The target is an AA9 family lytic polysaccharide monooxygenase from Dikarya.

Target sequence: MDPQMMFGFKAFSALLLAVPAFAHVRMTSISVNGGAPVTDSVRLPPSNSPVTDVTSDDLICNVNGANPMPGITSIPAGATIGAQWDQGAHPGPNLVYMAKVDNATTSTITGLSWTKISQQGIVNSALVANAGGWSSPLPTGLYEFTIPSEIPSGQYLLRVETIGLHVASTYPGAQFYIGCVQIQVTNGGSGTPTGVSFPGAYAGSDPGITIDIYYPVPTTYTFPGGPVWPDGSTQNDNDAGDWSS

Starting binder sequence: GIDLAKYGPKSIADGIQILKKLAGELLKNQYILADPMEDNAGSVKYAEWEKEMAELQSDHAEANQLIAQLKALQ

Co-folded model of the target and the binder:
Amino acid sequence: MDPQMMFGFKAFSALLLAVPAFAHVRMTSISVNGGAPVTDSVRLPPSNSPVTDVTSDDLICNVNGANPMPGITSIPAGATIGAQWDQGAHPGPNLVYMAKVDNATTSTITGLSWTKISQQGIVNSALVANAGGWSSPLPTGLYEFTIPSEIPSGQYLLRVETIGLHVASTYPGAQFYIGCVQIQVTNGGSGTPTGVSFPGAYAGSDPGITIDIYYPVPTTYTFPGGPVWPDGSTQNDNDAGDWSS
Amino acid sequence: GIDLAKYGPKSIADGIQILKKLAGELLKNQYILADPMEDNAGSVKYAEWEKEMAELQSDHAEANQLIAQLKALQ
Repeated sequence: MDPQMMFGFKAFSALLLAVPAFAHVRMTSISVNGGAPVTDSVRLPPSNSPVTDVTSDDLICNVNGANPMPGITSIPAGATIGAQWDQGAHPGPNLVYMAKVDNATTSTITGLSWTKISQQGIVNSALVANAGGWSSPLPTGLYEFTIPSEIPSGQYLLRVETIGLHVASTYPGAQFYIGCVQIQVTNGGSGTPTGVSFPGAYAGSDPGITIDIYYPVPTTYTFPGGPVWPDGSTQNDNDAGDWSS
Repeated sequence: GIDLAKYGPKSIADGIQILKKLAGELLKNQYILADPMEDNAGSVKYAEWEKEMAELQSDHAEANQLIAQLKALQ
């Protein structure tokens, strides 16, 4: 019997909301303001295996993340970006960072300053007891965020991340799925973004990286990687269940 | 079975916490099992893991049902 055909019978269970997803993932495309998917600016890793070492240069843009793609996607500041993962991923947060570069096709990705622009953790606290209610798994693999209108125009690497917390009670254990995108921001603002270093911003001992999501059931999530910029952003989930407030 | 009406409110509350911990471990074990299953579709080992997964899911559902029964006694 084809193992993939057995999946159809599992869909009959009323309790499938508690069923673990198969969720090793790669981010394969982006869309700008609901437009067509773009792939030629997305640095695709060689496999869907996670990064697990927060001190590795692989934490920056995944394995082979220094290897450029031919395209640069032009994005007006304030645009909505759809980041498409090839599956929904594991229970855990989604985070997005931007790093200003001279040329978005650069092979030099160390030493950059990474500005966090979006984070989302627990989005429905009623479901967390069954490892639901996290930002991931994403129902269609799609994570949407906006490029802050305050960000200066220029070229950036965009770092989109989902962290799988399903086996994160000890370190190593958390699974980091990362995609970097070569972008040019147009019509930007006069903000002065603050940033963090990769590697450096994450420690294995961070409460958002070593965490038991099963018991006691968390009521809040402490994000790694510093604050969301700009101050007052609506893309800043600071607490369990407050994303939609 | 156990006659839960014989136990006071603190003992029922302790039982609920024990069952919540068990339910958490059963769910965690489903995710631990799912990782190798994703990498090994089509193997003989996959069929054995599907059976284990079904048992874990059944036990997890039962633990949650017992939690609901204990909560109804409070």

All structures and binding effects described here come from computation, not measurement.

The first design makes the binder mutations Y31->F/Q57->F, and computed binding goes down sharply. In the starting binder, Y31 on the first helix rests against target P91, A131, H166 and Y214, while Q57 on the second only grazes target V19 and P20. The variant cannot be placed reliably, so either the lost hydroxyl or the added ring could be responsible. The starting binder remains the parent.

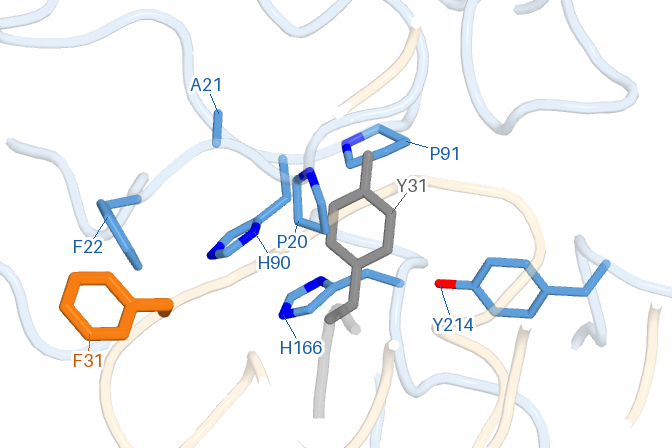
Y31->F, overlaid on the parent's pose near target P91, H166 and Y214, with the old side chain gray, the new one orange and target residues blue. These views use one predicted model apiece and draw its polar contacts as dashes; the discussion ignores those that don't recur across predictions.

With L27->Y/I32->V/E50->A, predicted binding is much weaker. Binder L27 lies against target N130, A131 and Y214, whereas I32 just reaches target V167 and E50 has no lasting contact. Tyrosine may be too large for the leucine's place, but no dependable complex emerges to confirm this. The mutations are dropped.

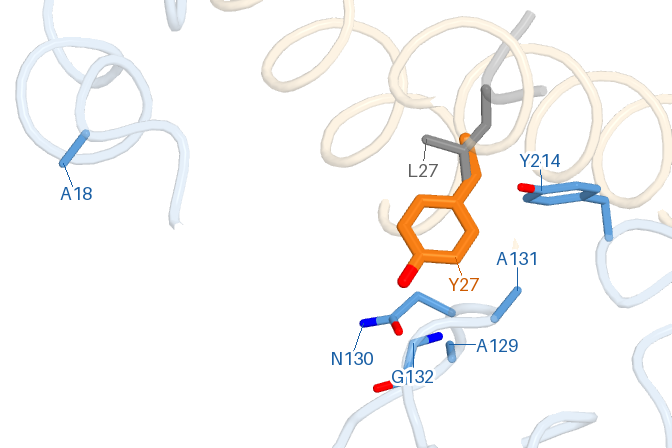
L27->Y beside target N130, A131 and Y214.

K21->V/G42->I is expected to reduce affinity greatly. Binder K21 leans on target Y215, and G42 sits in a loop away from the target. Valine has less reach than lysine, and isoleucine restricts a backbone that glycine leaves flexible. Either could matter, since the variant's position is unresolved, and the parent stays.

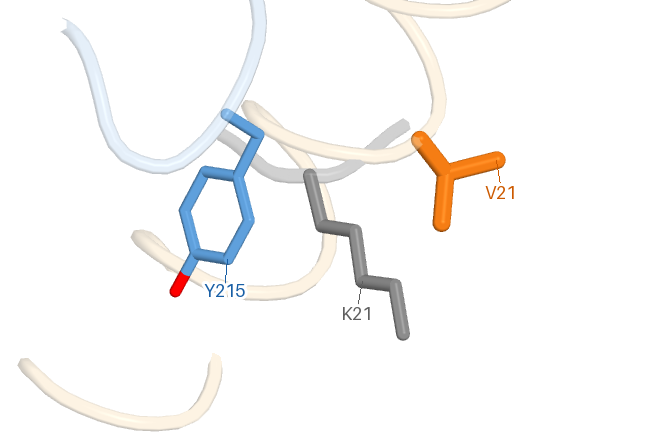
K21->V, overlaid on the parent's pose next to target Y215.

The design carrying Q17->E/D35->E is more likely to bind, by the model. Both positions are on the first helix and keep their hydrogen-bond partners: target Y215 for residue 17, and target H24, H166 and Q175 for residue 35. A charged acceptor may suit the tyrosine hydroxyl, and the longer acid may meet the histidines at a better angle, though the contacts do not separate these possibilities. This design becomes the parent.

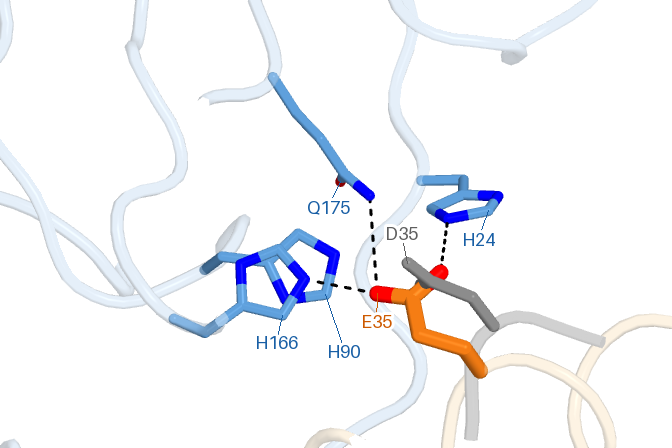
D35->E among target H24, H90, H166 and Q175.

After P36->T/E38->D, computed binding goes up substantially. Binder residue 36 makes no lasting target contact in either form, while shortening residue 38 moves its contact from target F22 to A23. The binder settles differently: E35 now lies against target H90, D39 hydrogen-bonds to target H24, and H60 bonds to the backbone of target A129. In exchange, binder L27 leaves target N130, and Y31 leaves target P20 and A131. Removing proline restores a backbone NH and may let this acidic stretch of helix fit better, but the shorter acid could contribute too. Both mutations are carried forward.

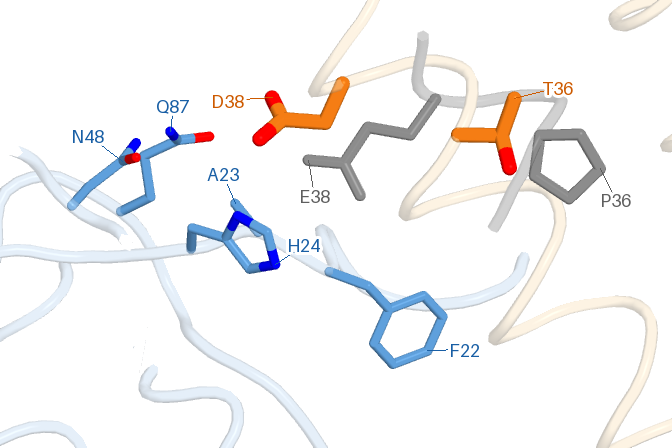
E38->D and P36->T, with target F22, A23, H24 and Q87.

G24->I/K71->L is expected to hurt considerably. Binder G24, on the first helix, skims target Y214, while K71 on the second has no target partner. A branched side chain may crowd a place where glycine lets the helix approach closely. That remains a guess without a reliable complex, and neither change is kept.

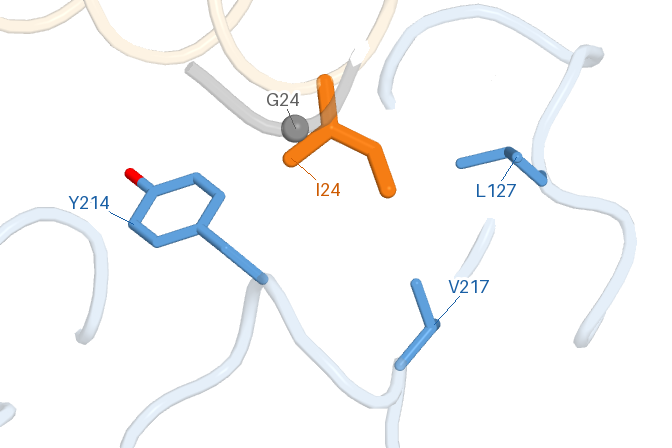
G24->I near target L127, Y214 and V217.

Predicted binding is far weaker for Y31->E/D39->Y, which is also set aside. In the parent, binder Y31 contacts target P91, H166 and Y214, and D39 hydrogen-bonds to target H24. The mutations put a charge where a ring lay against rings, and a bulky ring where a small acid met a histidine. Both are plausible liabilities, and the model finds no convincing placement.

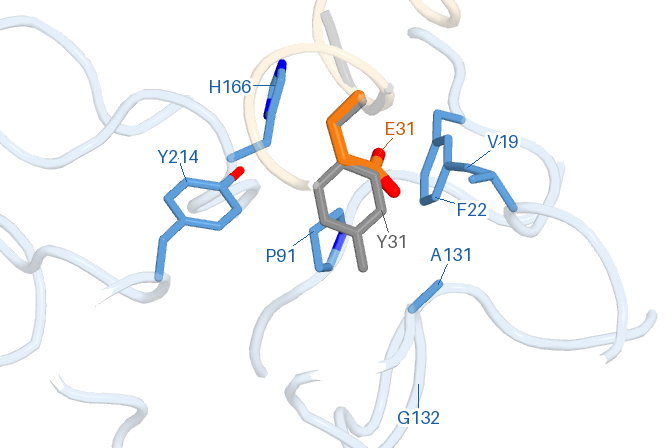
Y31->E, overlaid on the parent's pose among target P91, H166 and Y214.

K20->W/E35->T makes the binder much less likely to bind, by the model. Binder K20 rests on target Y215, and E35 hydrogen-bonds to target H24, H90, H166 and Q175. Threonine lacks both the charge and the reach to replace that network, which is the likelier explanation, although tryptophan's bulk may also interfere. The variant has no trustworthy pose, and the parent stands.

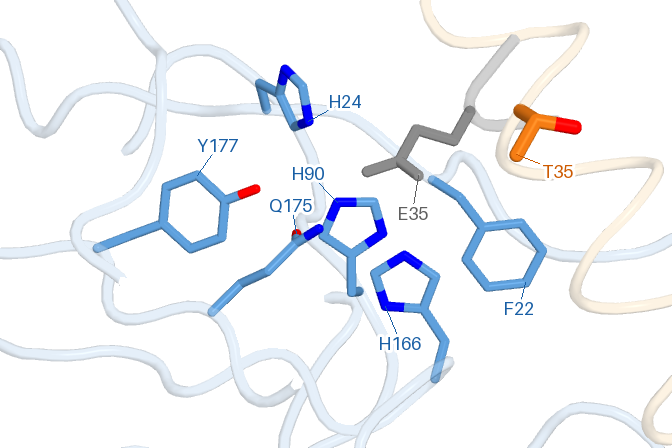
E35->T, overlaid on the parent's pose facing target H24, H90, H166 and Q175.

K21->L/I32->V leaves computed binding essentially unchanged. Binder L21 lies against target Y215 just as lysine did, suggesting that the hydrocarbon part of the side chain matters more here than its charge. The smaller binder V32 keeps only a glancing contact with target V167. Both substitutions appear tolerable together, but the parent is retained.

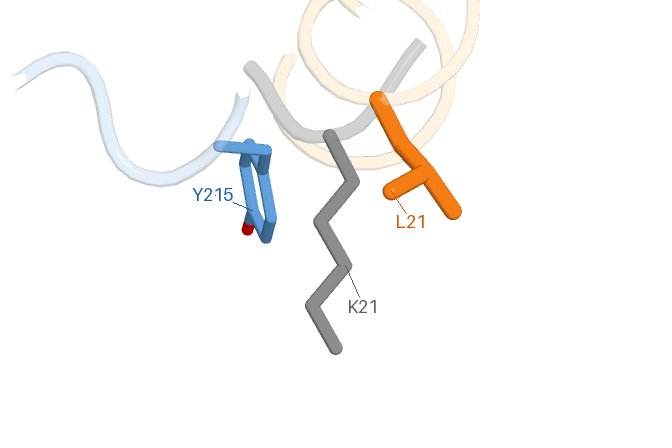
K21->L next to target Y215.

A34->I/D39->N is expected to reduce affinity. Binder A34 had no lasting contact, and isoleucine only brushes target V19, P20 and A23. At binder position 39, the hydrogen bond to target H24 fades to a slight touch, perhaps because a neutral amide is a poorer partner than a carboxylate. The binder also shifts, separating its I32 from target V167 and its E35 from close contact with target H90, while its H60 switches from target A129 to N130. The pair is discarded.

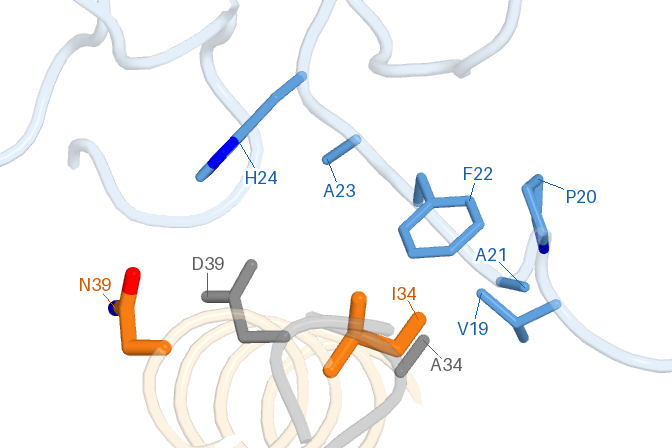
A34->I and D39->N beside target V19, P20, A23 and H24.

With L27->V/Y31->F, computed binding goes down steeply. Binder L27 touched target A129, A131 and Y214, whereas valine touches N130 and Y214. Binder F31 keeps the tyrosine's partners and adds target P20 and A131. Yet the binder moves, losing the hydrogen bonds from its D39 to target H24 and from its H60 to target A129. Extra nonpolar contact apparently does not make up for these losses, and the parent stays.

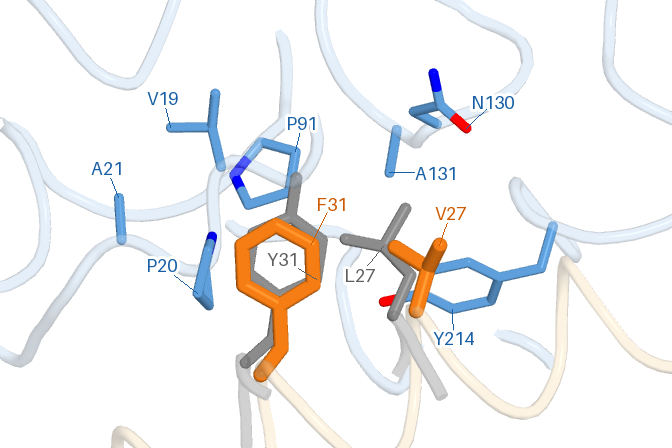
Y31->F and L27->V, with target P20, P91, N130, A131 and Y214.

The combination K21->Y/A34->V/D38->L gives much weaker predicted binding. Binder Y21 still meets target Y215, V34 gains target F22, and L38 lies against target H24 where the aspartate contacted A23. In the altered pose, binder D39 loses its bond to target H24, E35 no longer nestles against target H90, and I32 leaves target V167. Greasy side chains here may displace the acids from the histidines. None is carried forward.

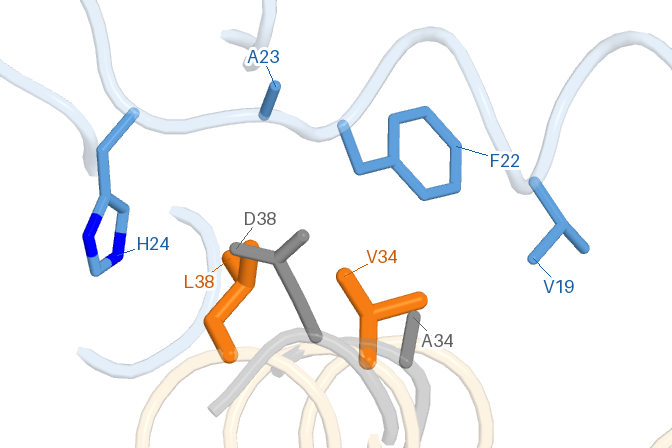
D38->L and A34->V near target F22, A23 and H24, with the old binder overlaid on the new pose.

A41->P/Y46->E/E55->K is expected to enhance affinity. Binder residue 41 is in the loop, and 46 and 55 are on the second helix. None makes lasting target contact before or after, so their contacts do not explain the gain. Proline might stiffen the loop, and the charge changes might steady the helix. This design becomes the parent.

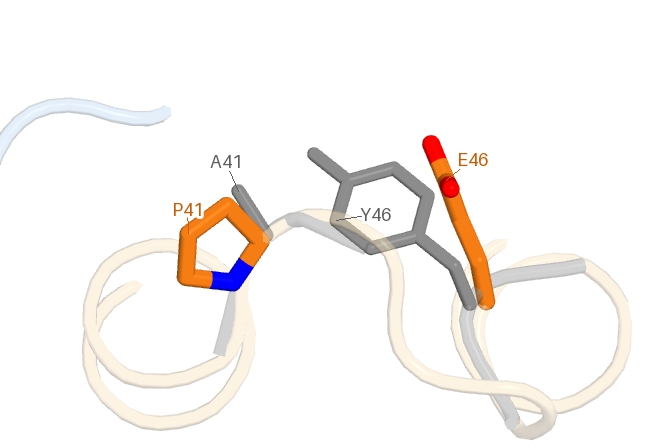
Y46->E and A41->P, with no target residue close enough to be drawn.

E17->N/K28->R/Q30->M is expected to hurt a great deal. Binder R28 keeps the lysine's contact with target Y214 and adds a salt bridge to target D212. However, the shorter binder N17 loses the hydrogen bond to target Y215, and M30 gives up the glutamine's contact with target V19. Elsewhere, binder Y31 leaves target V19, E35 leaves target A23, and D38 loses a hydrogen bond to target Q87. The salt bridge seems not to repay these losses, and the parent is unchanged.

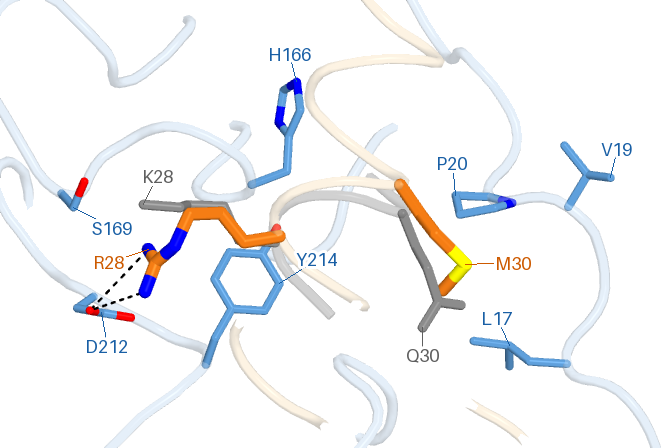
K28->R and Q30->M, with target V19, D212 and Y214.

The model rates E17->R/Q30->Y less likely to bind. Binder Y30 preserves contact with target V19, but R17 only grazes target Y215, consistent with that hydroxyl preferring an acceptor it can reach. As the binder shifts, its K28 pairs with target D212, its Y31 leaves target P91 and its I32 leaves target V167. Again a salt bridge to D212 accompanies a poorer prediction, and the mutations are dropped.

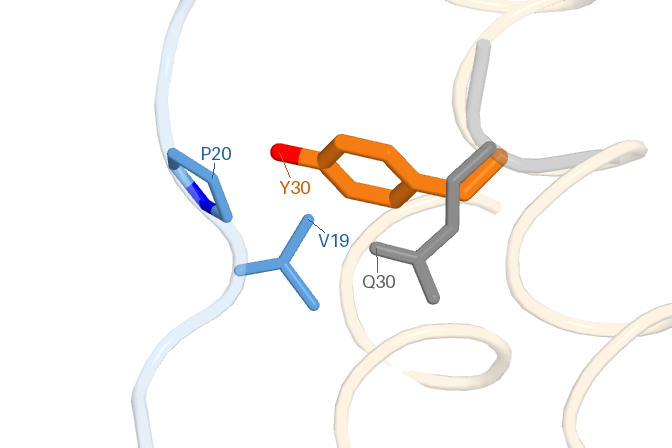
Q30->Y beside target V19 and P20, with the old binder overlaid on the new pose.

For Y31->F/E35->D, predicted binding is weaker. Binder F31 trades target V19 for F22 and A131 while keeping P91, H166 and Y214. Binder D35 still hydrogen-bonds to the target histidines but no longer to Q175, suggesting that glutamate's extra length helps span the site. Binder L27 also slides from target A129 and A131 to N130, and Q30 loses target V19. The parent is kept.

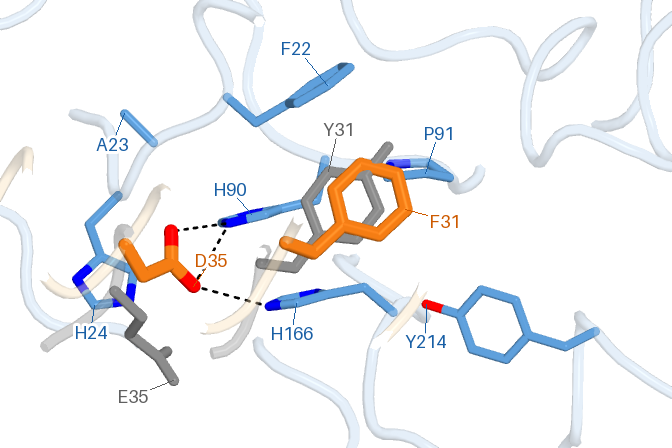
Y31->F and E35->D among target H24, H90, P91, H166 and Y214.

The best design overall carries Q17->E/D35->E/P36->T/E38->D/A41->P/Y46->E/E55->K. Its predicted binding is much stronger than the starting binder's, and its interface is modelled with confidence.

Final binder sequence: GIDLAKYGPKSIADGIEILKKLAGELLKNQYILAETMDDNPGSVKEAEWEKEMAKLQSDHAEANQLIAQLKALQ

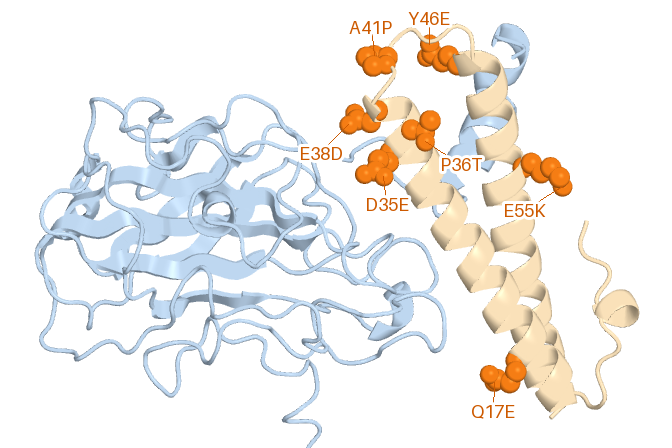
The whole final complex, with the target pale blue, the binder pale orange and side chains that differ from the start as orange spheres.

For this target, the predictions favor a helix that presents acids to a histidine cluster and nonpolar surface to the neighboring loops, though every design changes several residues and individual preferences are inferred. Binder position 35 is best served by glutamate, which reaches target H24, H90, H166 and Q175. Aspartates at binder positions 38 and 39 support it through target Q87 and H24, in a stretch free of proline.

In the middle of the helix, the favored binder residues are tyrosine at 31 against target V19, P91, H166 and Y214, leucine at 27 against target A129, A131 and Y214, and isoleucine or valine at 32 near target V167. Binder K28 and Q30 flank them, meeting target Y214 and V19. Target Y215 is best matched by an acceptor such as glutamate at binder position 17 and by the hydrocarbon chains of K20 and K21, with leucine tolerated at 21. From the second helix, binder H60 and N64 add hydrogen bonds to the target A129 backbone and N130.

The predictions argue against shortening or neutralizing the acid at 35, neutralizing those at 38 and 39, adding bulk at 24 or 34, and replacing L27 or Y31, even with close relatives. New nonpolar contacts or a salt bridge to target D212 do not improve computed binding in designs that give up the existing hydrogen bonds.